Interviewer: The target is a DUF4926 domain-containing protein from Pseudomonadota, and the binder is an antibody Fv with a heavy and a light chain. Residues are numbered sequentially along each chain.
Target: MKPKINDVVRLICDMLGESLQAGALGVVVEEHSYPEEAYEIEFSSENGKTIAQLALLPNQFVLIAV
Starting binder: VH: QVQLQESGPGLVKPSETLSLTCTVSGGSINSNRNDWGWIRQPPGKGLEWIGSIYYGGLTFYNPSLKSRVTISVDTSKNQFSLKMNSMTAADTAVYYCARTEIGVPFESKPQILITITYWGQGTLVTVSS VL: QSALTQPPSVSGAPGQRVAISCTGSSANIDAGSFFHWYQQLPRTAPKLLIYGNNKRPSGVPDRFSGSQSGTSASLVITGLQPEDEADYFCQSYDLRLNRFVFGTGTKVTVL

The predicted pose of the binder on its target:
């Protein structure tokens, strides 16, 4: 299944430049199709503060089926 | 119904390695919305999370225990395991395996809830000479 | 290290109301965090009692209710029954550090 806005995803590789480790949970906030399929993922603390927001390729995360 | 059952020795000598296995039945360990965890409870005391594993291989450890803990998964047996090195009397506890749930309770506003939805019966591990 | 603070014990007579607090600090809990509760009957494993601050899993009686305010939560038992005698643990999760945070536990005694 393709990710959609508001889907929850789990990062499966480290993004050390952003201080994010594999396993981090985030939410899809934007979809991109050009030049290639990518997704804008927002990683937040529980109170809603954004920790990081990154464009990720589909092979860098898994979709949480909820 | 999902059920979890711990197995392993109930007595471990000081400095030796604890090895426990959790067998999962009534559901598959291959789930993106579940992690598989170990939690311990010393007699008469509170709960301490040891660590968790995602079936794809990602592990998450309590930093106070990380140097001596390894959690692994065997998807073909629907099992996951705990190894804890250098056991001491302070490690005497009931050890629980558990299923962690990654929940998103509302579609229109994604909020991430992390709970433990199923616990094993627990197994007492005593560290004694 | 960081744990949620709960009173060590509370008690009540059958039919009464008891409340259990679960207090975080800004060091371990964000305001607006979700809290979950587990019931541990004597010599048994914990089981999920309340999740998402105030939701009951199927099979949990409606005399159990939860609430949250700021960095704190409360579990309320109304119509207290002898079978409610147990330990109760609150739990939150640190999404930044991927860690469970458990409460210190509260023993409920039915008089």
Where does the binder sit?

Designer: Across a mostly greasy face of the target. Its strands offer V8, L25, V27, I51 and V62, and the nearby tail adds I64, A65 and V66. Charge sits among them: R10 on one side, E42 and E46 on the other. In the starting model, heavy D35 forms a salt bridge with R10, while heavy I102, V104, P110 and I112 cover the greasy strands. The light chain gathers around E46, with R96 reaching I51. These structures and binding effects are all computed estimates, and only experiments could confirm them.

Interviewer: Round 1 combines heavy F60E, heavy P110V and light R96S. Relative to the current lead, the starting design, would they be expected to raise or lower binding?

Designer: Heavy F60 packs against the target's R10 and G23, heavy P110 against N6 and V27, and light R96 against I51. Lower it, most likely, so the lead stays. All three replacements make only slight contact: E60 with A22, V110 with V27, E42 and S44, and S96 with I51. Lost packing is a plausible reason, though the round can't say which change matters most.

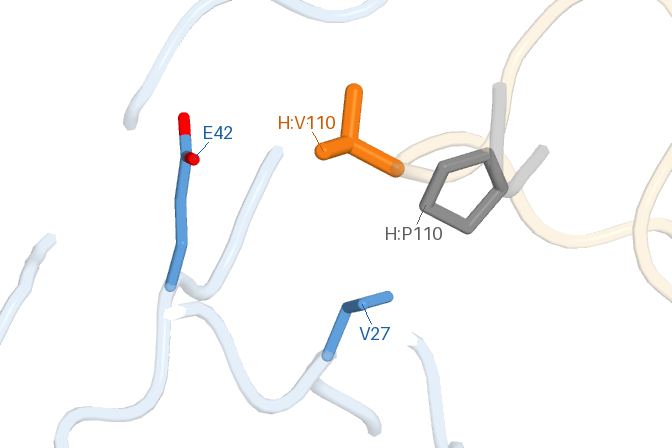
Heavy P110V beside V27 and E42 of the target, with the old side chain gray, the new one orange and the target's residues blue. Here and below, any dashes link polar atoms that lie close in one sampled model; the text counts only contacts that most of the models share.

Interviewer: Round 2 pairs heavy F60I with light S33T. Suppose a supervisor wants this checked: is it a better binder than the current lead?

Designer: Heavy F60 has the R10 and G23 packing, and light S33 just grazes E46. No, the two are predicted to be on par, and the lead is kept. I60 merely brushes A22, but T33 packs on E46 and hydrogen-bonds to it through both side chain and backbone. Heavy Y54 also picks up R10 and G23. Gains and losses may roughly cancel.

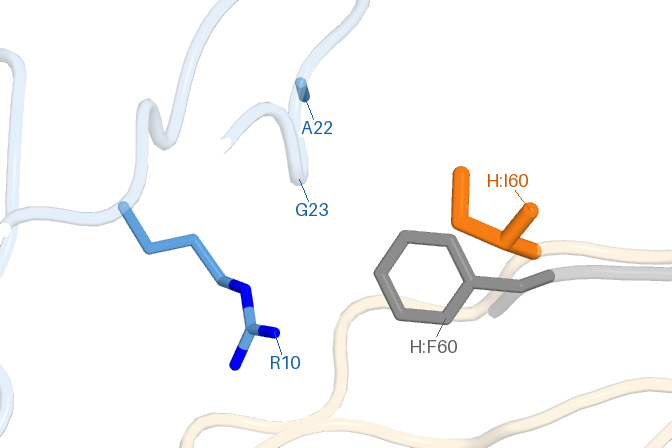
Heavy F60I near R10, A22 and G23 of the target.

Interviewer: Round 3 stays on the light chain, with S33A and Y93W. Does that improve binding?

Designer: Both old residues touch the target's E46 only lightly. No, the prediction is that it makes binding worse, so the lead doesn't move. A33 and W93 graze E46 much as before. Elsewhere, light L95 gains S45 and heavy L58 loses A22. Those contacts don't really explain the drop.

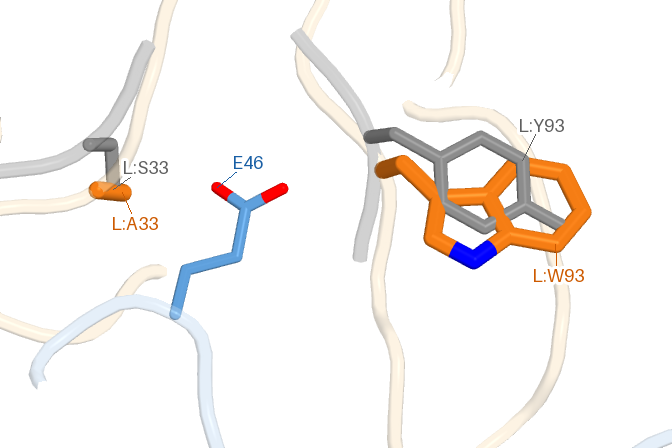
Light S33A and Y93W around E46 of the target.

Interviewer: Round 4 makes three changes: heavy L58R, heavy F60P and light D30Y. Rank it against the current lead.

Designer: Heavy L58 packs on the target's R10 and A22, heavy F60 on R10 and G23, and light D30 skims S45, E46 and N47. The lead is predicted to bind far more strongly, and it stays. P60 and Y30 lose the target altogether, and R58 only brushes D14 and A22. R58 also brings a positive charge to a neighborhood that already holds R10, which may hurt, but the three changes can't be separated.

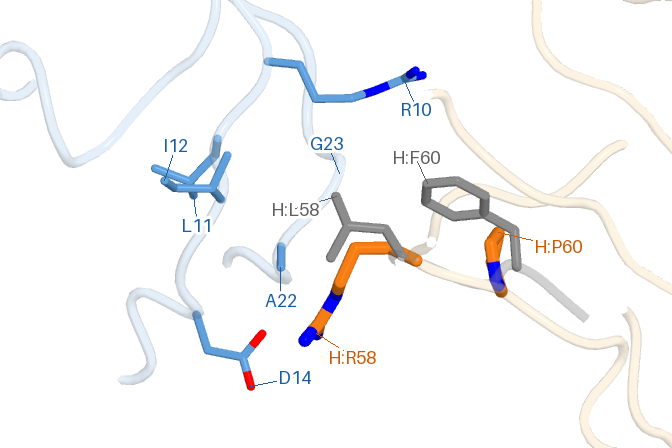
Heavy L58R and F60P near R10, L11, I12, D14, A22 and G23 of the target.

Interviewer: Round 5 has two heavy-chain changes, N32S and Q111R. If the binder carried them, would its binding get stronger?

Designer: Heavy N32 packs on the target's V62 and its side chain hydrogen-bonds to the backbone of L63. Q111 has no steady contact. Yes, it would be expected to get stronger, and this version becomes the current lead. S32 shifts to I64 and the backbone of A65. R111 hydrogen-bonds to the backbone of E46 and packs on N47. A positive side chain suits the area around acidic E46, which may help, though S32 could share the credit.

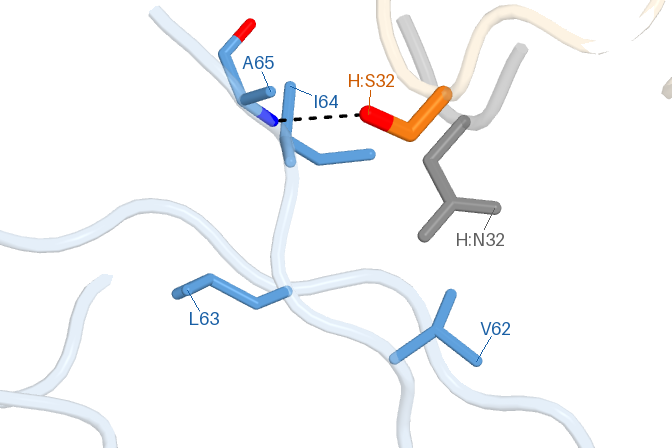
Heavy N32S near V62, L63, I64 and A65 of the target.

Interviewer: Round 6 puts light D30H and light Y93N onto that new lead. What is the expected affinity change?

Designer: Light D30 now hydrogen-bonds to the target's S45 and packs on N47, while Y93 grazes E46. A large decrease is predicted, so the lead holds. N93 does gain a hydrogen bond to E46, but H30 keeps only a light touch on N47. Heavy V104 also loses V8, and heavy K109 its bond to the backbone of G48. The likeliest reading is that one new polar contact doesn't repay those losses.

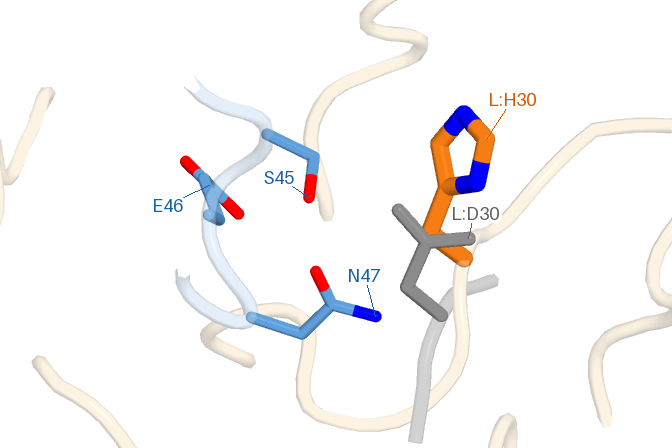
Light D30H near S45, E46 and N47 of the target.

Interviewer: Round 7 changes heavy Y54F, heavy V104H and light L95N. Would you expect binding to rise or fall against the current lead?

Designer: Heavy Y54 packs on the target's R10 and V62, heavy V104 on V8 and V66, and light L95 on E46. Fall, most likely, and by a lot; the lead is unchanged. The new contacts look respectable: F54 packs on R10 and G23, H104 still covers V8 and V66, and N95 hydrogen-bonds to the backbones of L25 and S44. One possible cause is a polar histidine set against two greasy valines, but nothing here isolates it.

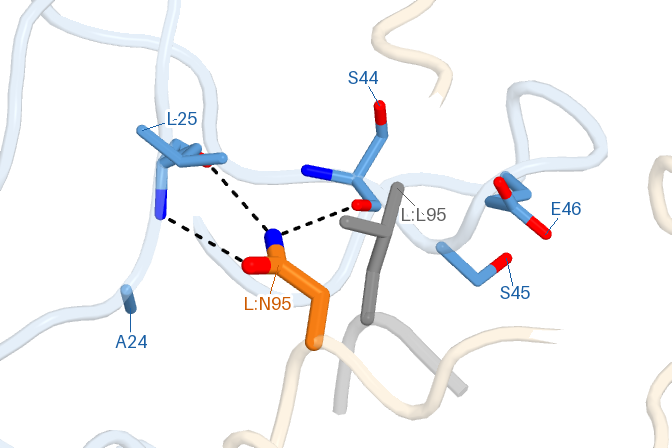
Light L95N near A24, L25, S44, S45 and E46 of the target.

Interviewer: Round 8 brings heavy F106R, heavy S108G and light N98L. To settle it for that supervisor, is this a better binder than the current lead?

Designer: Heavy F106 just touches the target's N6, S108 touches nothing steadily, and light N98 skims G23 and A24. Yes, it is predicted to be the better binder, and it takes over as the current lead. L98 now packs on Q21, G23 and A24, while R106 and G108 have no steady contact. The greasier side chain at 98 is a reasonable explanation, though not a proven one.

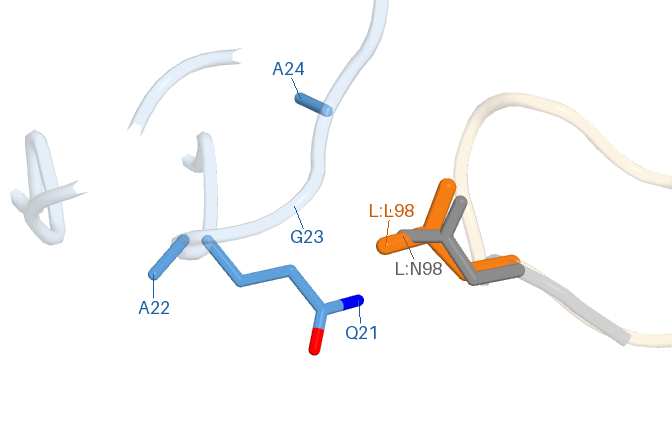
Light N98L near Q21, A22, G23 and A24 of the target.

Interviewer: Round 9 takes light L98 back to N, together with heavy V104I. Does that improve binding?

Designer: Light L98 packs on the target's Q21, G23 and A24, and heavy V104 on V8 and V66. No, it is predicted to make binding much worse, and the lead remains. N98 falls back to grazing A22, G23 and A24, and I104 keeps V8 but drops V66. Losing the greasy contact at 98 fits the result, but V104I may contribute.

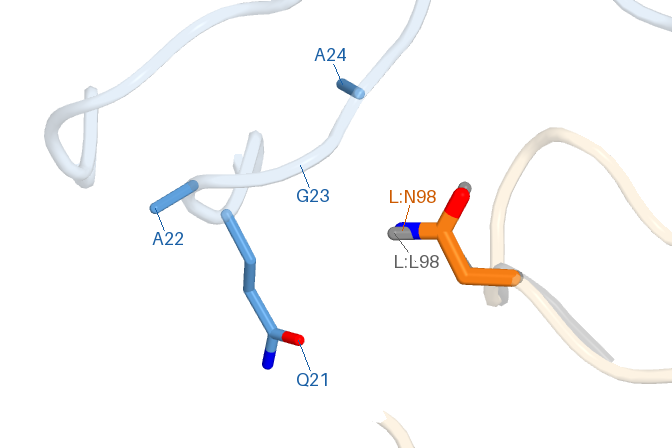
Light L98N near Q21, A22, G23 and A24 of the target.

Interviewer: Round 10 is heavy R111Y with light Y93L. Which ranks higher, this or the current lead?

Designer: Heavy R111 holds the backbone of the target's E46 and packs on N47, and light Y93 makes a backbone hydrogen bond to E46. The lead is predicted to be far stronger, so it stays. Y111 has no steady contact and L93 only brushes E46. Losing arginine's positive charge and hydrogen bond beside E46 probably matters, with Y93L as a possible partner.

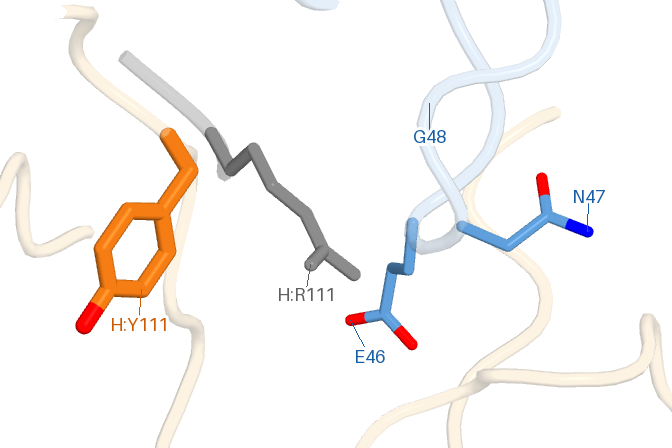
Heavy R111Y near E46, N47 and G48 of the target.

Interviewer: Round 11 has heavy F60M, heavy I102L and light L97P. Would binding get stronger with those?

Designer: Heavy F60 packs on the target's G23, heavy I102 on L25 and I64, and light L97 grazes Q21. No, it would be expected to weaken markedly, and the lead is kept. M60 only skims Q21 and A22, L102 keeps L25 but loses I64, and P97 touches Q21 as lightly as before. Reduced greasy packing is the simplest inference, shared among the changes.

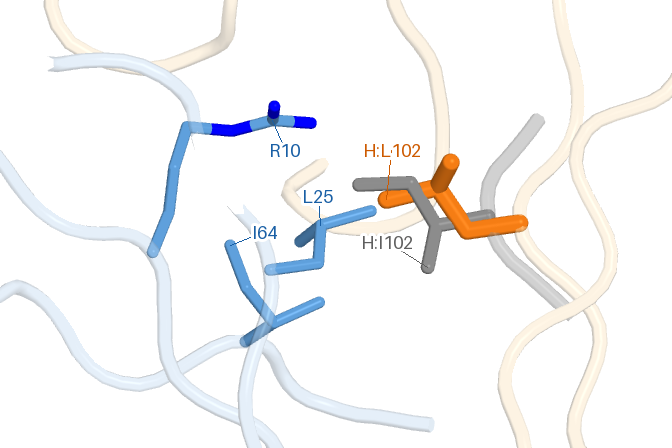
Heavy I102L near R10, L25 and I64 of the target.

Interviewer: Round 12 is heavy Y54G and heavy L113P. What affinity change do you expect?

Designer: Heavy Y54 lightly touches the target's R10 and V62, and L113 touches E46. A large decrease is predicted, and the lead stands. G54 still brushes R10, but P113 has no steady contact. Heavy L58, V104 and P110 also lose packing on A22, V8 and N6. Glycine has no side chain to replace tyrosine's bulk, which may be part of it.

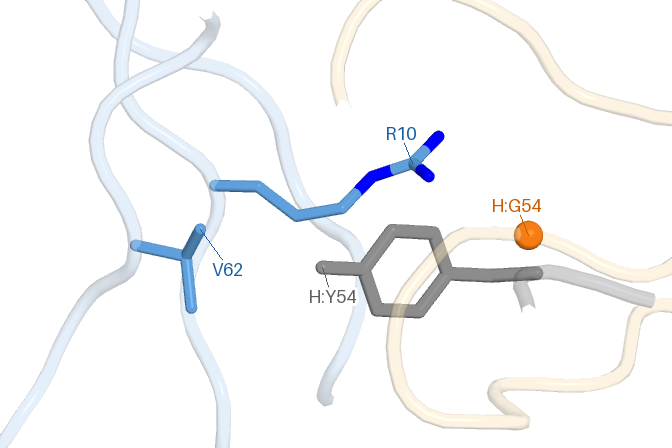
Heavy Y54G near R10 and V62 of the target.

Interviewer: Round 13 tries light F34V and light Y93L. Up or down, relative to the current lead?

Designer: Light F34 packs on the target's E46, and Y93 makes its backbone hydrogen bond there. Down, most likely, so the lead carries on. V34 packs on E46 and N47, and L93 packs on E46, so both stay in touch. However, Y93's hydrogen bond goes, as do light D30's contacts with S45 and N47. Those lost polar contacts may outweigh the added packing.

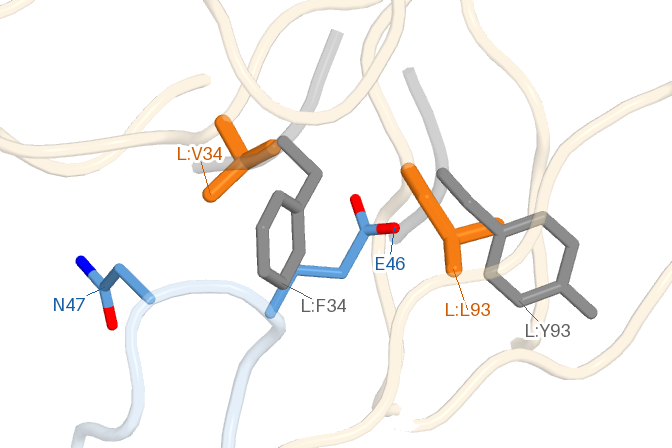
Light F34V and Y93L near E46 and N47 of the target.

Interviewer: Round 14 combines heavy P105I, heavy E107D and light D30E. Is it a better binder than the current lead?

Designer: Heavy P105 and E107 have no steady contact, while light D30 hydrogen-bonds to the target's S45 and packs on N47. Yes, it is predicted to be better, and it becomes the current lead. E30 keeps the S45 bond but not the N47 packing, and I105 and D107 still touch nothing steadily. The visible gains are elsewhere: heavy R106 bonds to the backbones of N6 and V66, and heavy K109 to that of G48. They may explain the improvement, but no single change can claim it.

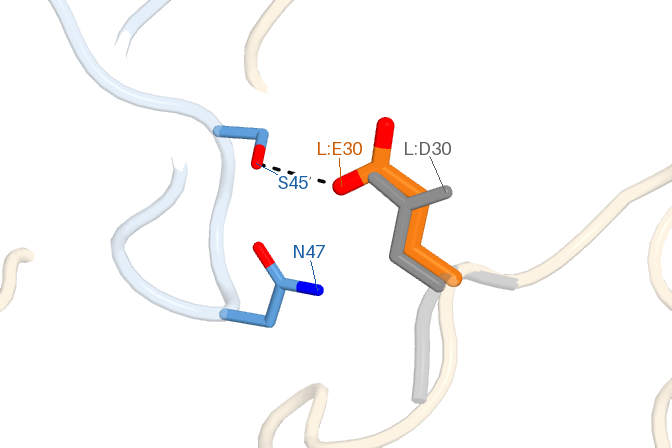
Light D30E near S45 and N47 of the target.

Interviewer: Round 15 is heavy I112K, light E30D and light F34R. Does it improve binding?

Designer: Heavy I112 packs on the target's V8, L25 and G26, light E30 bonds to S45, and light F34 packs on E46. No, it is predicted to make binding far worse, and the lead is retained. K112 still reaches V8 and L25, D30 swaps S45 for N47, and R34 stays on E46. Heavy S32 also loses I64 and A65. A charged lysine among greasy residues is a likely problem, though it isn't tested alone.

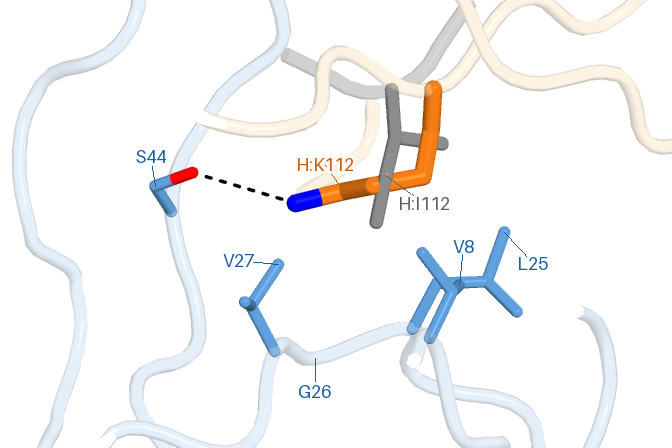
Heavy I112K near V8, L25, G26, V27 and S44 of the target.

Interviewer: Which design comes out on top?

Designer: The round 14 version, predicted to bind far more strongly than the starting design. It carries heavy N32S, P105I, F106R, E107D, S108G and Q111R, and light D30E and N98L.
Final binder: VH: QVQLQESGPGLVKPSETLSLTCTVSGGSINSSRNDWGWIRQPPGKGLEWIGSIYYGGLTFYNPSLKSRVTISVDTSKNQFSLKMNSMTAADTAVYYCARTEIGVIRDGKPRILITITYWGQGTLVTVSS VL: QSALTQPPSVSGAPGQRVAISCTGSSANIEAGSFFHWYQQLPRTAPKLLIYGNNKRPSGVPDRFSGSQSGTSASLVITGLQPEDEADYFCQSYDLRLLRFVFGTGTKVTVL

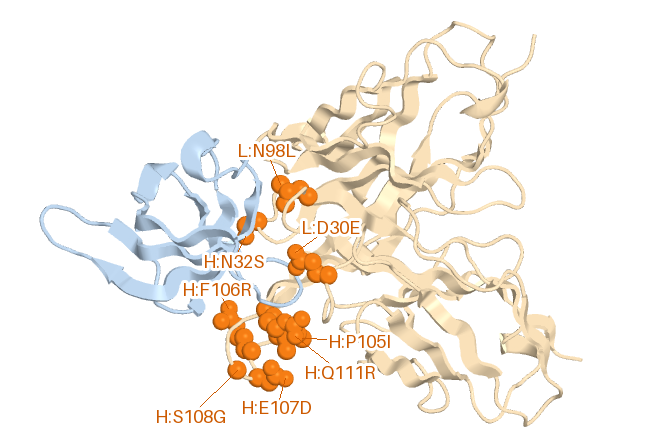
The whole final complex, with the target pale blue, the binder pale orange and the side chains that differ from the start as orange spheres.

Interviewer: So what does this target want from a binder?

Designer: The predictions favor a greasy heavy-chain center: I102, V104, P110 and I112 against the target's V8, L25, V27, I64 and V66. Every change tried at those positions sits in a losing round, always with company, so keep them greasy and be wary even of close swaps such as V104I or I102L.

Around R10, keep heavy D35 for its opposite charge, with Y54, L58 and F60 alongside. F60I with light S33T comes out even, but the E, P and M versions of F60 all fall in losing rounds. Avoid adding positive charge at 58.

Near E46, heavy R111 has the steadiest support: it arrives in a winning round and its removal falls in a losing one. Light Y93 is best left alone, since W, N and L all appear in losing rounds. At light 30, an acid that can reach S45 looks preferable to H or Y, but whether E truly beats D is unsettled. Light 98 wants a greasy leucine against G23 and A24; gaining it and losing it point the same way, though other changes came along both times.